The target is a DUF3783 domain-containing protein from Eubacteriales.

Target sequence: MREMVLYYNTVQNPNVAKLKGVLVRMGVRIKNITPEQVTQTVGYLAGIEGYPESEIPEVLPVIEEEMLVMRGFTSRRMDELLMNLRKAGVPKIALKAVVTESNCGWSFYHLYEEIREEHKKMSL

Starting nanobody, numbered sequentially like the target: EVQLVESGGGLVQPGGSLRLSCTTSTSNFRLLIMGWYRQAPGKQRELVASIDNDGDPNYADSMKGRFTISRDNARNTVFLEMNNLTTEDTAVYYCNAELILKAGSLPDYWGQGTQVTVSS

All structures and binding effects here are model predictions, and experiments might show something different.

## Trial 1: N53D/S105A

In the nanobody's CDR2, N53 grazes target S75. In CDR3, S105 packs against target I115 and E118 and hydrogen-bonds to E118. Applied to the starting design, N53D/S105A is predicted to favor binding, and the variant becomes the current lead.

D53 remains peripheral, while A105 keeps the packing and bonds to target E118 through its backbone. The serine hydroxyl seems dispensable, though neither substitution can be credited alone.

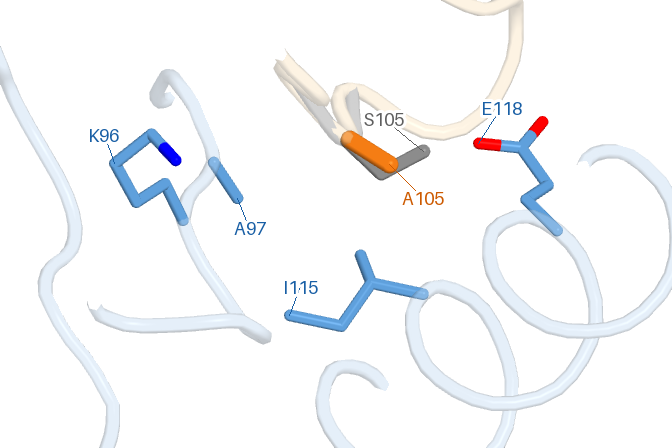
S105A is shown near target K96, A97, I115 and E118, with the old side chain gray, the new one orange and target residues blue. Each close-up shows one of several predicted models, with close polar atoms joined by dashes; the text follows the consensus of the predictions, so the two can differ.

## Trial 2: I100Q

CDR3 residue I100 packs against V98 in a target strand. Comparing I100Q with the current lead gives the lead a large predicted advantage.

The variant has no reliable docked position. Replacing a hydrophobic contact with a polar amide may destabilize this version of the interface.

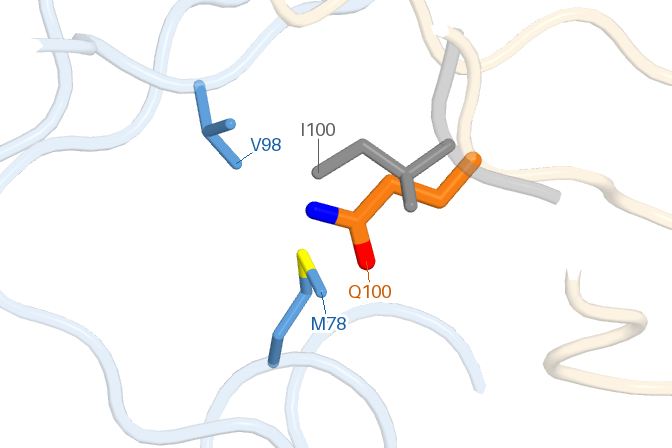
I100Q is shown with target M78 and V98.

## Trial 3: P57M/A103T

P57 in CDR2 brushes target R76. A103 in CDR3 packs against target W106 and E118, and its backbone hydrogen-bonds to target N103 and E118. Modelling places P57M/A103T far below the current lead.

The nanobody shifts: M57 now skims target M83 and K87, T103 loses E118, and contacts elsewhere with target D79, L82 and M122 disappear. Either a branched threonine or the loss of proline's rigidity could be responsible.

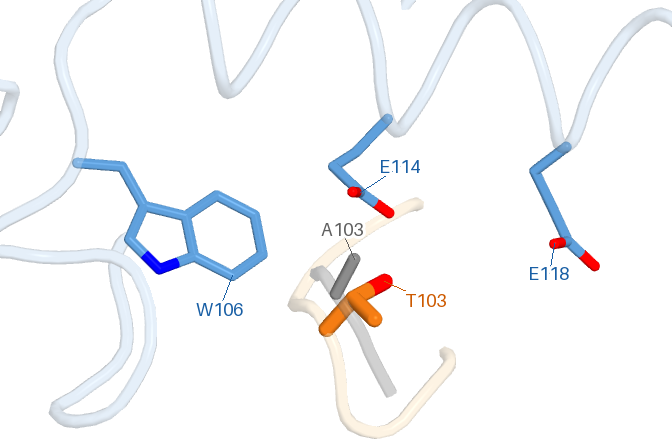
A103T is shown with target W106, E114 and E118.

## Trial 4: L101V

L101 in CDR3 lies against E118 and M122 on a target helix. With L101V, predicted binding comes out much weaker than for the current lead.

V101 reaches only E118, and the nanobody's K102 and A103 lose their backbone hydrogen bonds to that glutamate. Leucine's extra reach probably helps seat this whole stretch of the loop.

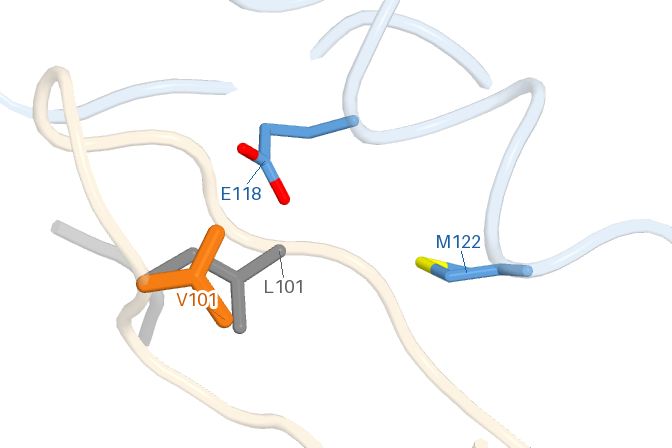
L101V is shown with target E118 and M122.

## Trial 5: G104W

G104 in CDR3 forms a backbone-to-backbone hydrogen bond with target V98. Owing to G104W, the modelled complex weakens sharply.

No convincing binding arrangement emerges. Such a close backbone approach probably leaves no room for an indole ring, and the loop may also need glycine's conformational freedom.

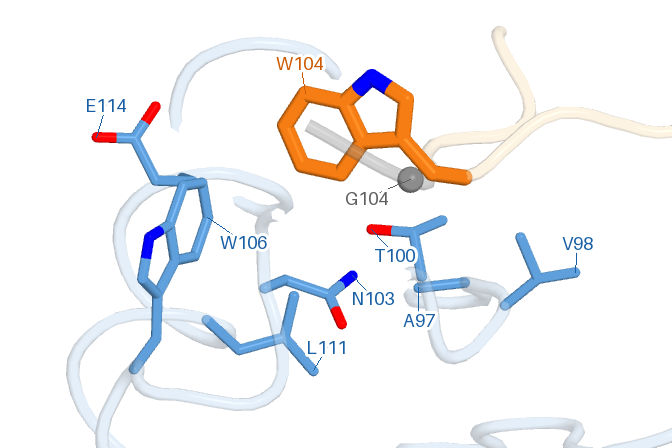
G104W is shown with target A97, V98, T100, N103, W106, L111 and E114.

## Trial 6: F29S/L101A

F29 in CDR1 and L101 in CDR3 both pack against target M122, and L101 also meets E118. Applied to the current lead, F29S/L101A is predicted to disfavor binding.

S29 makes no lasting contact and A101 only grazes target E118. As with L101V, the backbone bonds from nanobody K102 and A103 to E118 vanish. The nanobody's P107 moves against M122, but apparently cannot replace two large hydrophobic side chains.

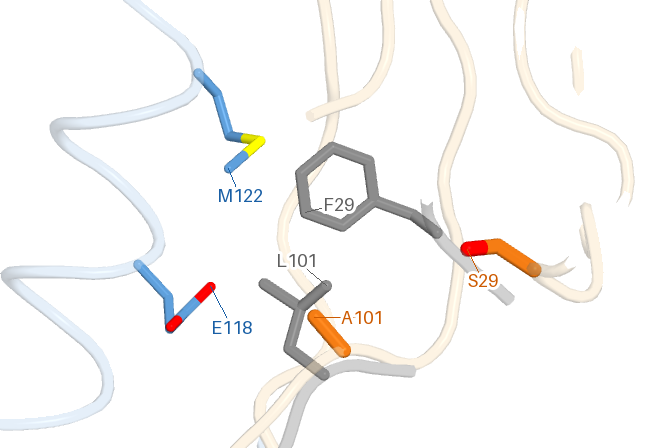
L101A and F29S are shown with target E118 and M122.

## Trial 7: E98L

E98 in CDR3 packs against target L82 and forms a salt bridge with R86, but also sits near the negatively charged D79. Between E98L and the current lead, the predicted advantage goes strongly to the variant, which becomes the new lead.

L98 keeps the L82 contact, and the nanobody's L106 gains packing against target M70. Removing charge repulsion and pairing leucine with leucine probably outweigh losing both the salt bridge and a hydrogen bond from nanobody S50 to D79.

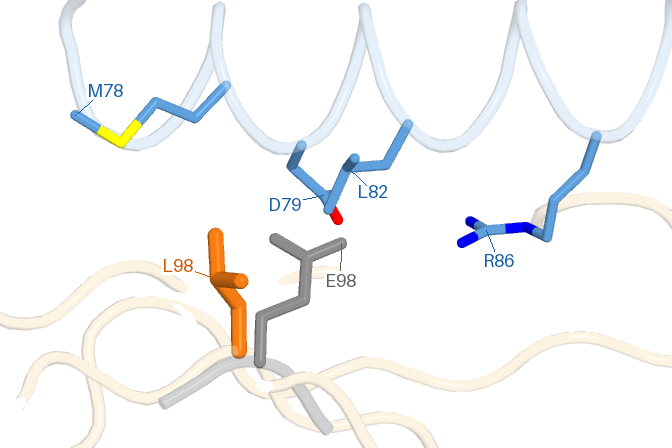
E98L is shown with target M78, D79, L82 and R86.

## Trial 8: L101K

The current lead still has L101 resting on target E118 and M122. Modelling puts L101K well below the lead.

K101 hydrogen-bonds to the backbone of target E118, K121 and S123 and packs against E118 and L124. However, both it and the nanobody's F29 lose M122. All three replacements at this position give up that methionine contact, suggesting that leucine's hydrophobic fit matters more than added polar bonds.

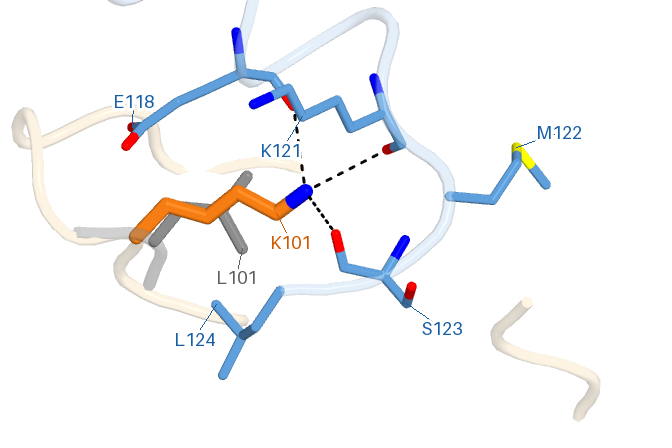
L101K is shown with target E118, K121, M122, S123 and L124.

## Trial 9: D53S/L106I

D53 in CDR2 lightly touches target S75. L106 in CDR3 nestles among target M70, M78, K96, A97 and V98, pairing its backbone with that of K96. With D53S/L106I, predicted binding is far weaker than for the current lead.

S53 has no stable contact, I106 loses target M78, and contacts elsewhere with target D79, R86 and M122 drop away. Isoleucine branches closer to the backbone and may fill this pocket less well, although D53S could also contribute.

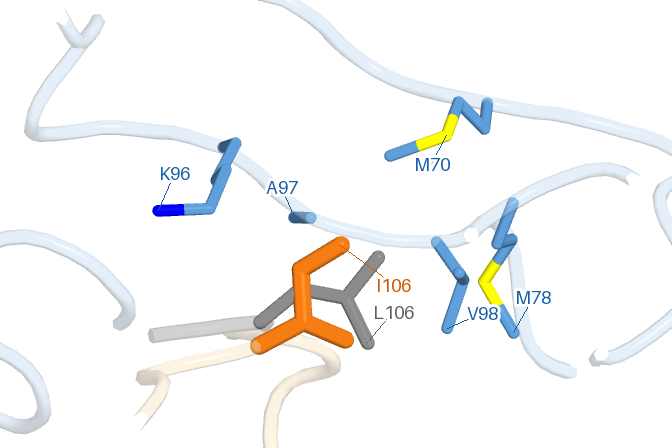
L106I is shown with target M70, M78, K96, A97 and V98.

## Trial 10: F29Y/L32S

In CDR1, F29 packs against target M122, while L32 brushes target S75 and M78. Owing to F29Y/L32S, the modelled complex weakens.

Y29 retains the M122 contact, and S32 gains a hydrogen bond to S75 but no longer touches M78. That bond may be a poor trade for leucine's hydrophobic bulk, but this trial alone cannot separate the two substitutions.

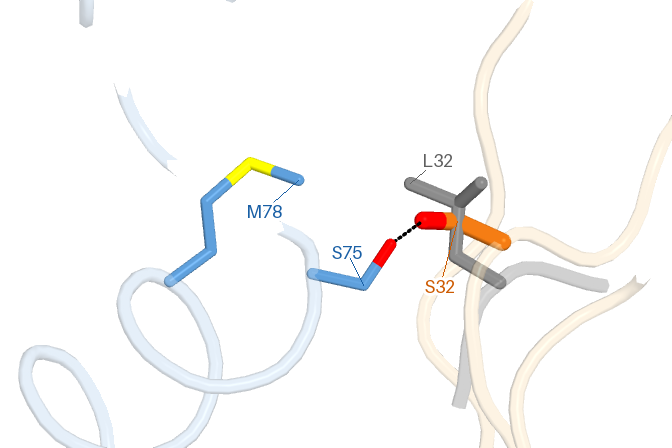
L32S is shown with target S75 and M78.

## Trial 11: I33Y/A103H

I33 in CDR1 rests against target S75 and D79. A103 in CDR3 packs against target W106, E114 and E118, with backbone bonds to target N103 and E118. Applied to the current lead, I33Y/A103H is expected to disfavor binding.

H103 preserves alanine's contacts, whereas Y33 keeps D79 but loses S75. Either larger ring might fit awkwardly, and the contacts do not settle which is at fault.

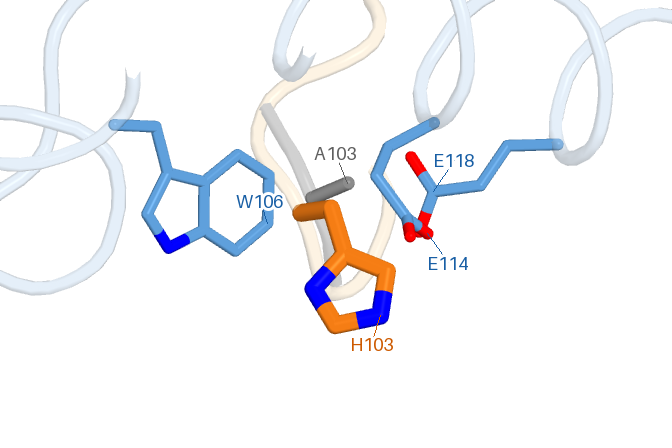
A103H is shown with target W106, E114 and E118.

## Trial 12: I100Q

I100 still packs against target V98, now in a nanobody carrying E98L. This time, I100Q versus the current lead is a predicted tie, and the lead is retained.

Q100 keeps the packing against target V98. Since only E98L distinguishes this comparison from trial 2, the improved interface probably tolerates a change that the earlier one could not. A substitution's effect can depend on the rest of the design.

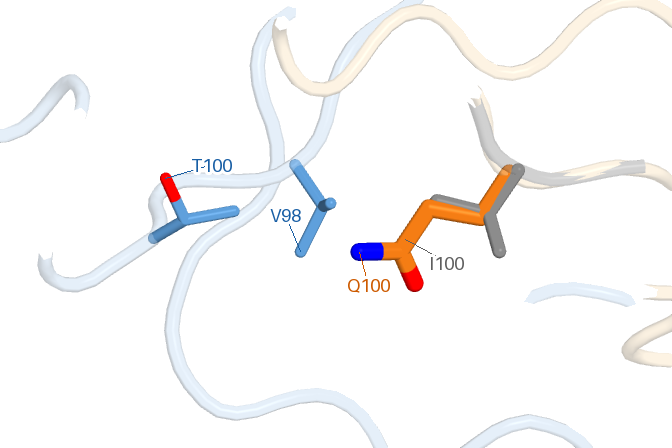
I100Q is shown with target V98 and T100.

## Trial 13: L99I

L99 in CDR3 makes only glancing contact with target M122. Modelling places L99I about level with the current lead, so the substitution is not kept.

I99 touches M122 just as lightly. With so little target surface to match, the position plausibly accepts either hydrophobic isomer.

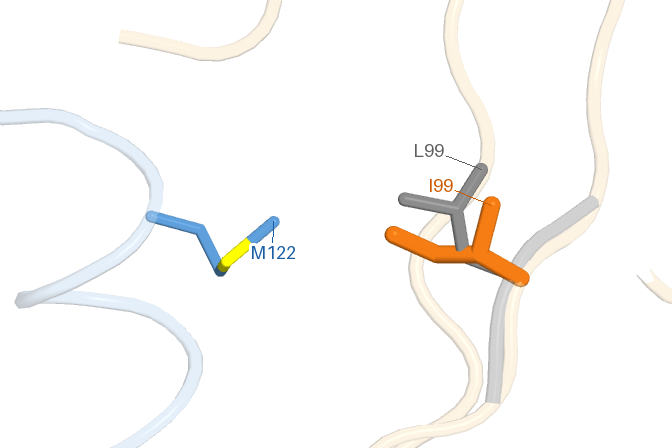
L99I is shown with target M122.

## Trial 14: N96D/G104K

N96, at the base of CDR3, skims target D79 and R86, while G104 pairs with the backbone of target V98. With N96D/G104K, predicted binding falls far short of the current lead's.

The model finds no dependable placement for the nanobody. Lysine may crowd the site as tryptophan seemed to, and the new aspartate could be repelled by target D79. Their separate effects are unknown.

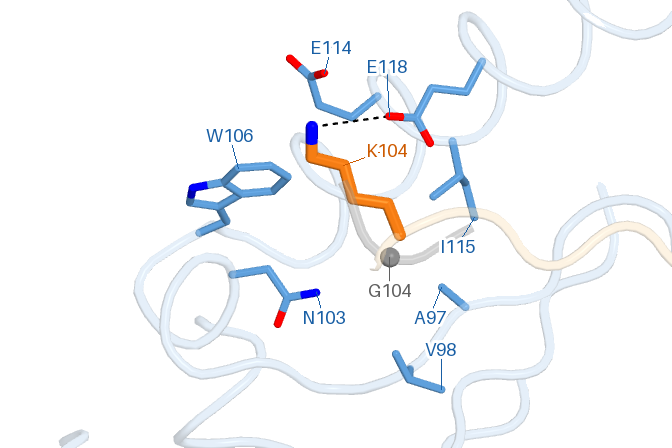
G104K is shown with target A97, V98, N103, W106, E114, I115 and E118.

## Trial 15: F29Y

F29 in CDR1 lays its ring against target M122. Owing to F29Y alone, the modelled complex strengthens, and the variant becomes the current lead.

Y29 keeps that packing. Elsewhere, nanobody Y37 and N96 gain contacts with target R86 and S50 bonds to target D79, while D108 loses a salt bridge to target K92. The nanobody may settle slightly differently, though no direct contact explains the hydroxyl's benefit. This result also points to L32S as the liability in trial 10.

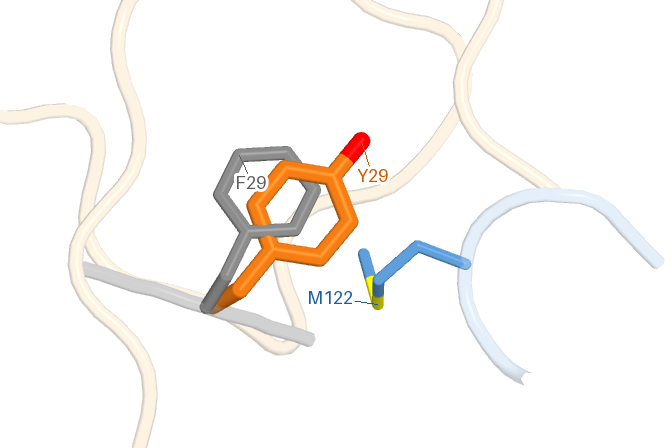
F29Y is shown with target M122.

## What the predictions favor

The best design carries F29Y/N53D/E98L/S105A. It has a confidently modelled interface and is predicted to bind much better than the starting nanobody.

Final sequence: EVQLVESGGGLVQPGGSLRLSCTTSTSNYRLLIMGWYRQAPGKQRELVASIDDDGDPNYADSMKGRFTISRDNARNTVFLEMNNLTTEDTAVYYCNALLILKAGALPDYWGQGTQVTVSS

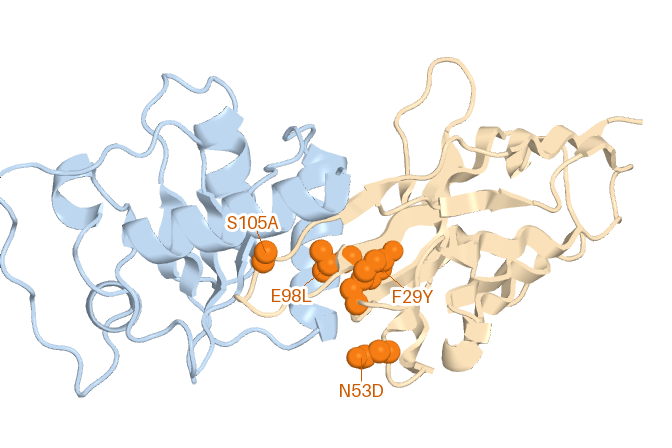
The whole final complex is shown with the target pale blue, the nanobody pale orange and the side chains that differ from the start as orange spheres.

The predictions favor a CDR3 that combines backbone hydrogen bonds with closely fitted hydrophobic side chains. Nanobody residues 102 to 104 and 106 use their backbones to engage target E118, N103, V98 and K96. Glycine is preferred at 104, alanine suits 103 and 105, and L106 fills the pocket lined by target M70 and M78.

On one side, target M122 favors leucine at nanobody position 101 and an aromatic ring at 29, preferably tyrosine. On the other, target L82 and nearby D79 favor leucine over glutamate at nanobody position 98. The nanobody's L32 and I33 cover target S75, while its Y37, S50, N96 and D108 supply polar partners for target D79, R86 and K96. Position 99 accepts isoleucine, and position 100 accepts glutamine once E98L is present.

The modelled results argue against bulk at nanobody position 104, a shorter or charged side chain at 101, an acid at 98 and serine at 32. They also counsel caution with larger residues at 33 or 103 and isoleucine at 106, although those were tried only in pairs.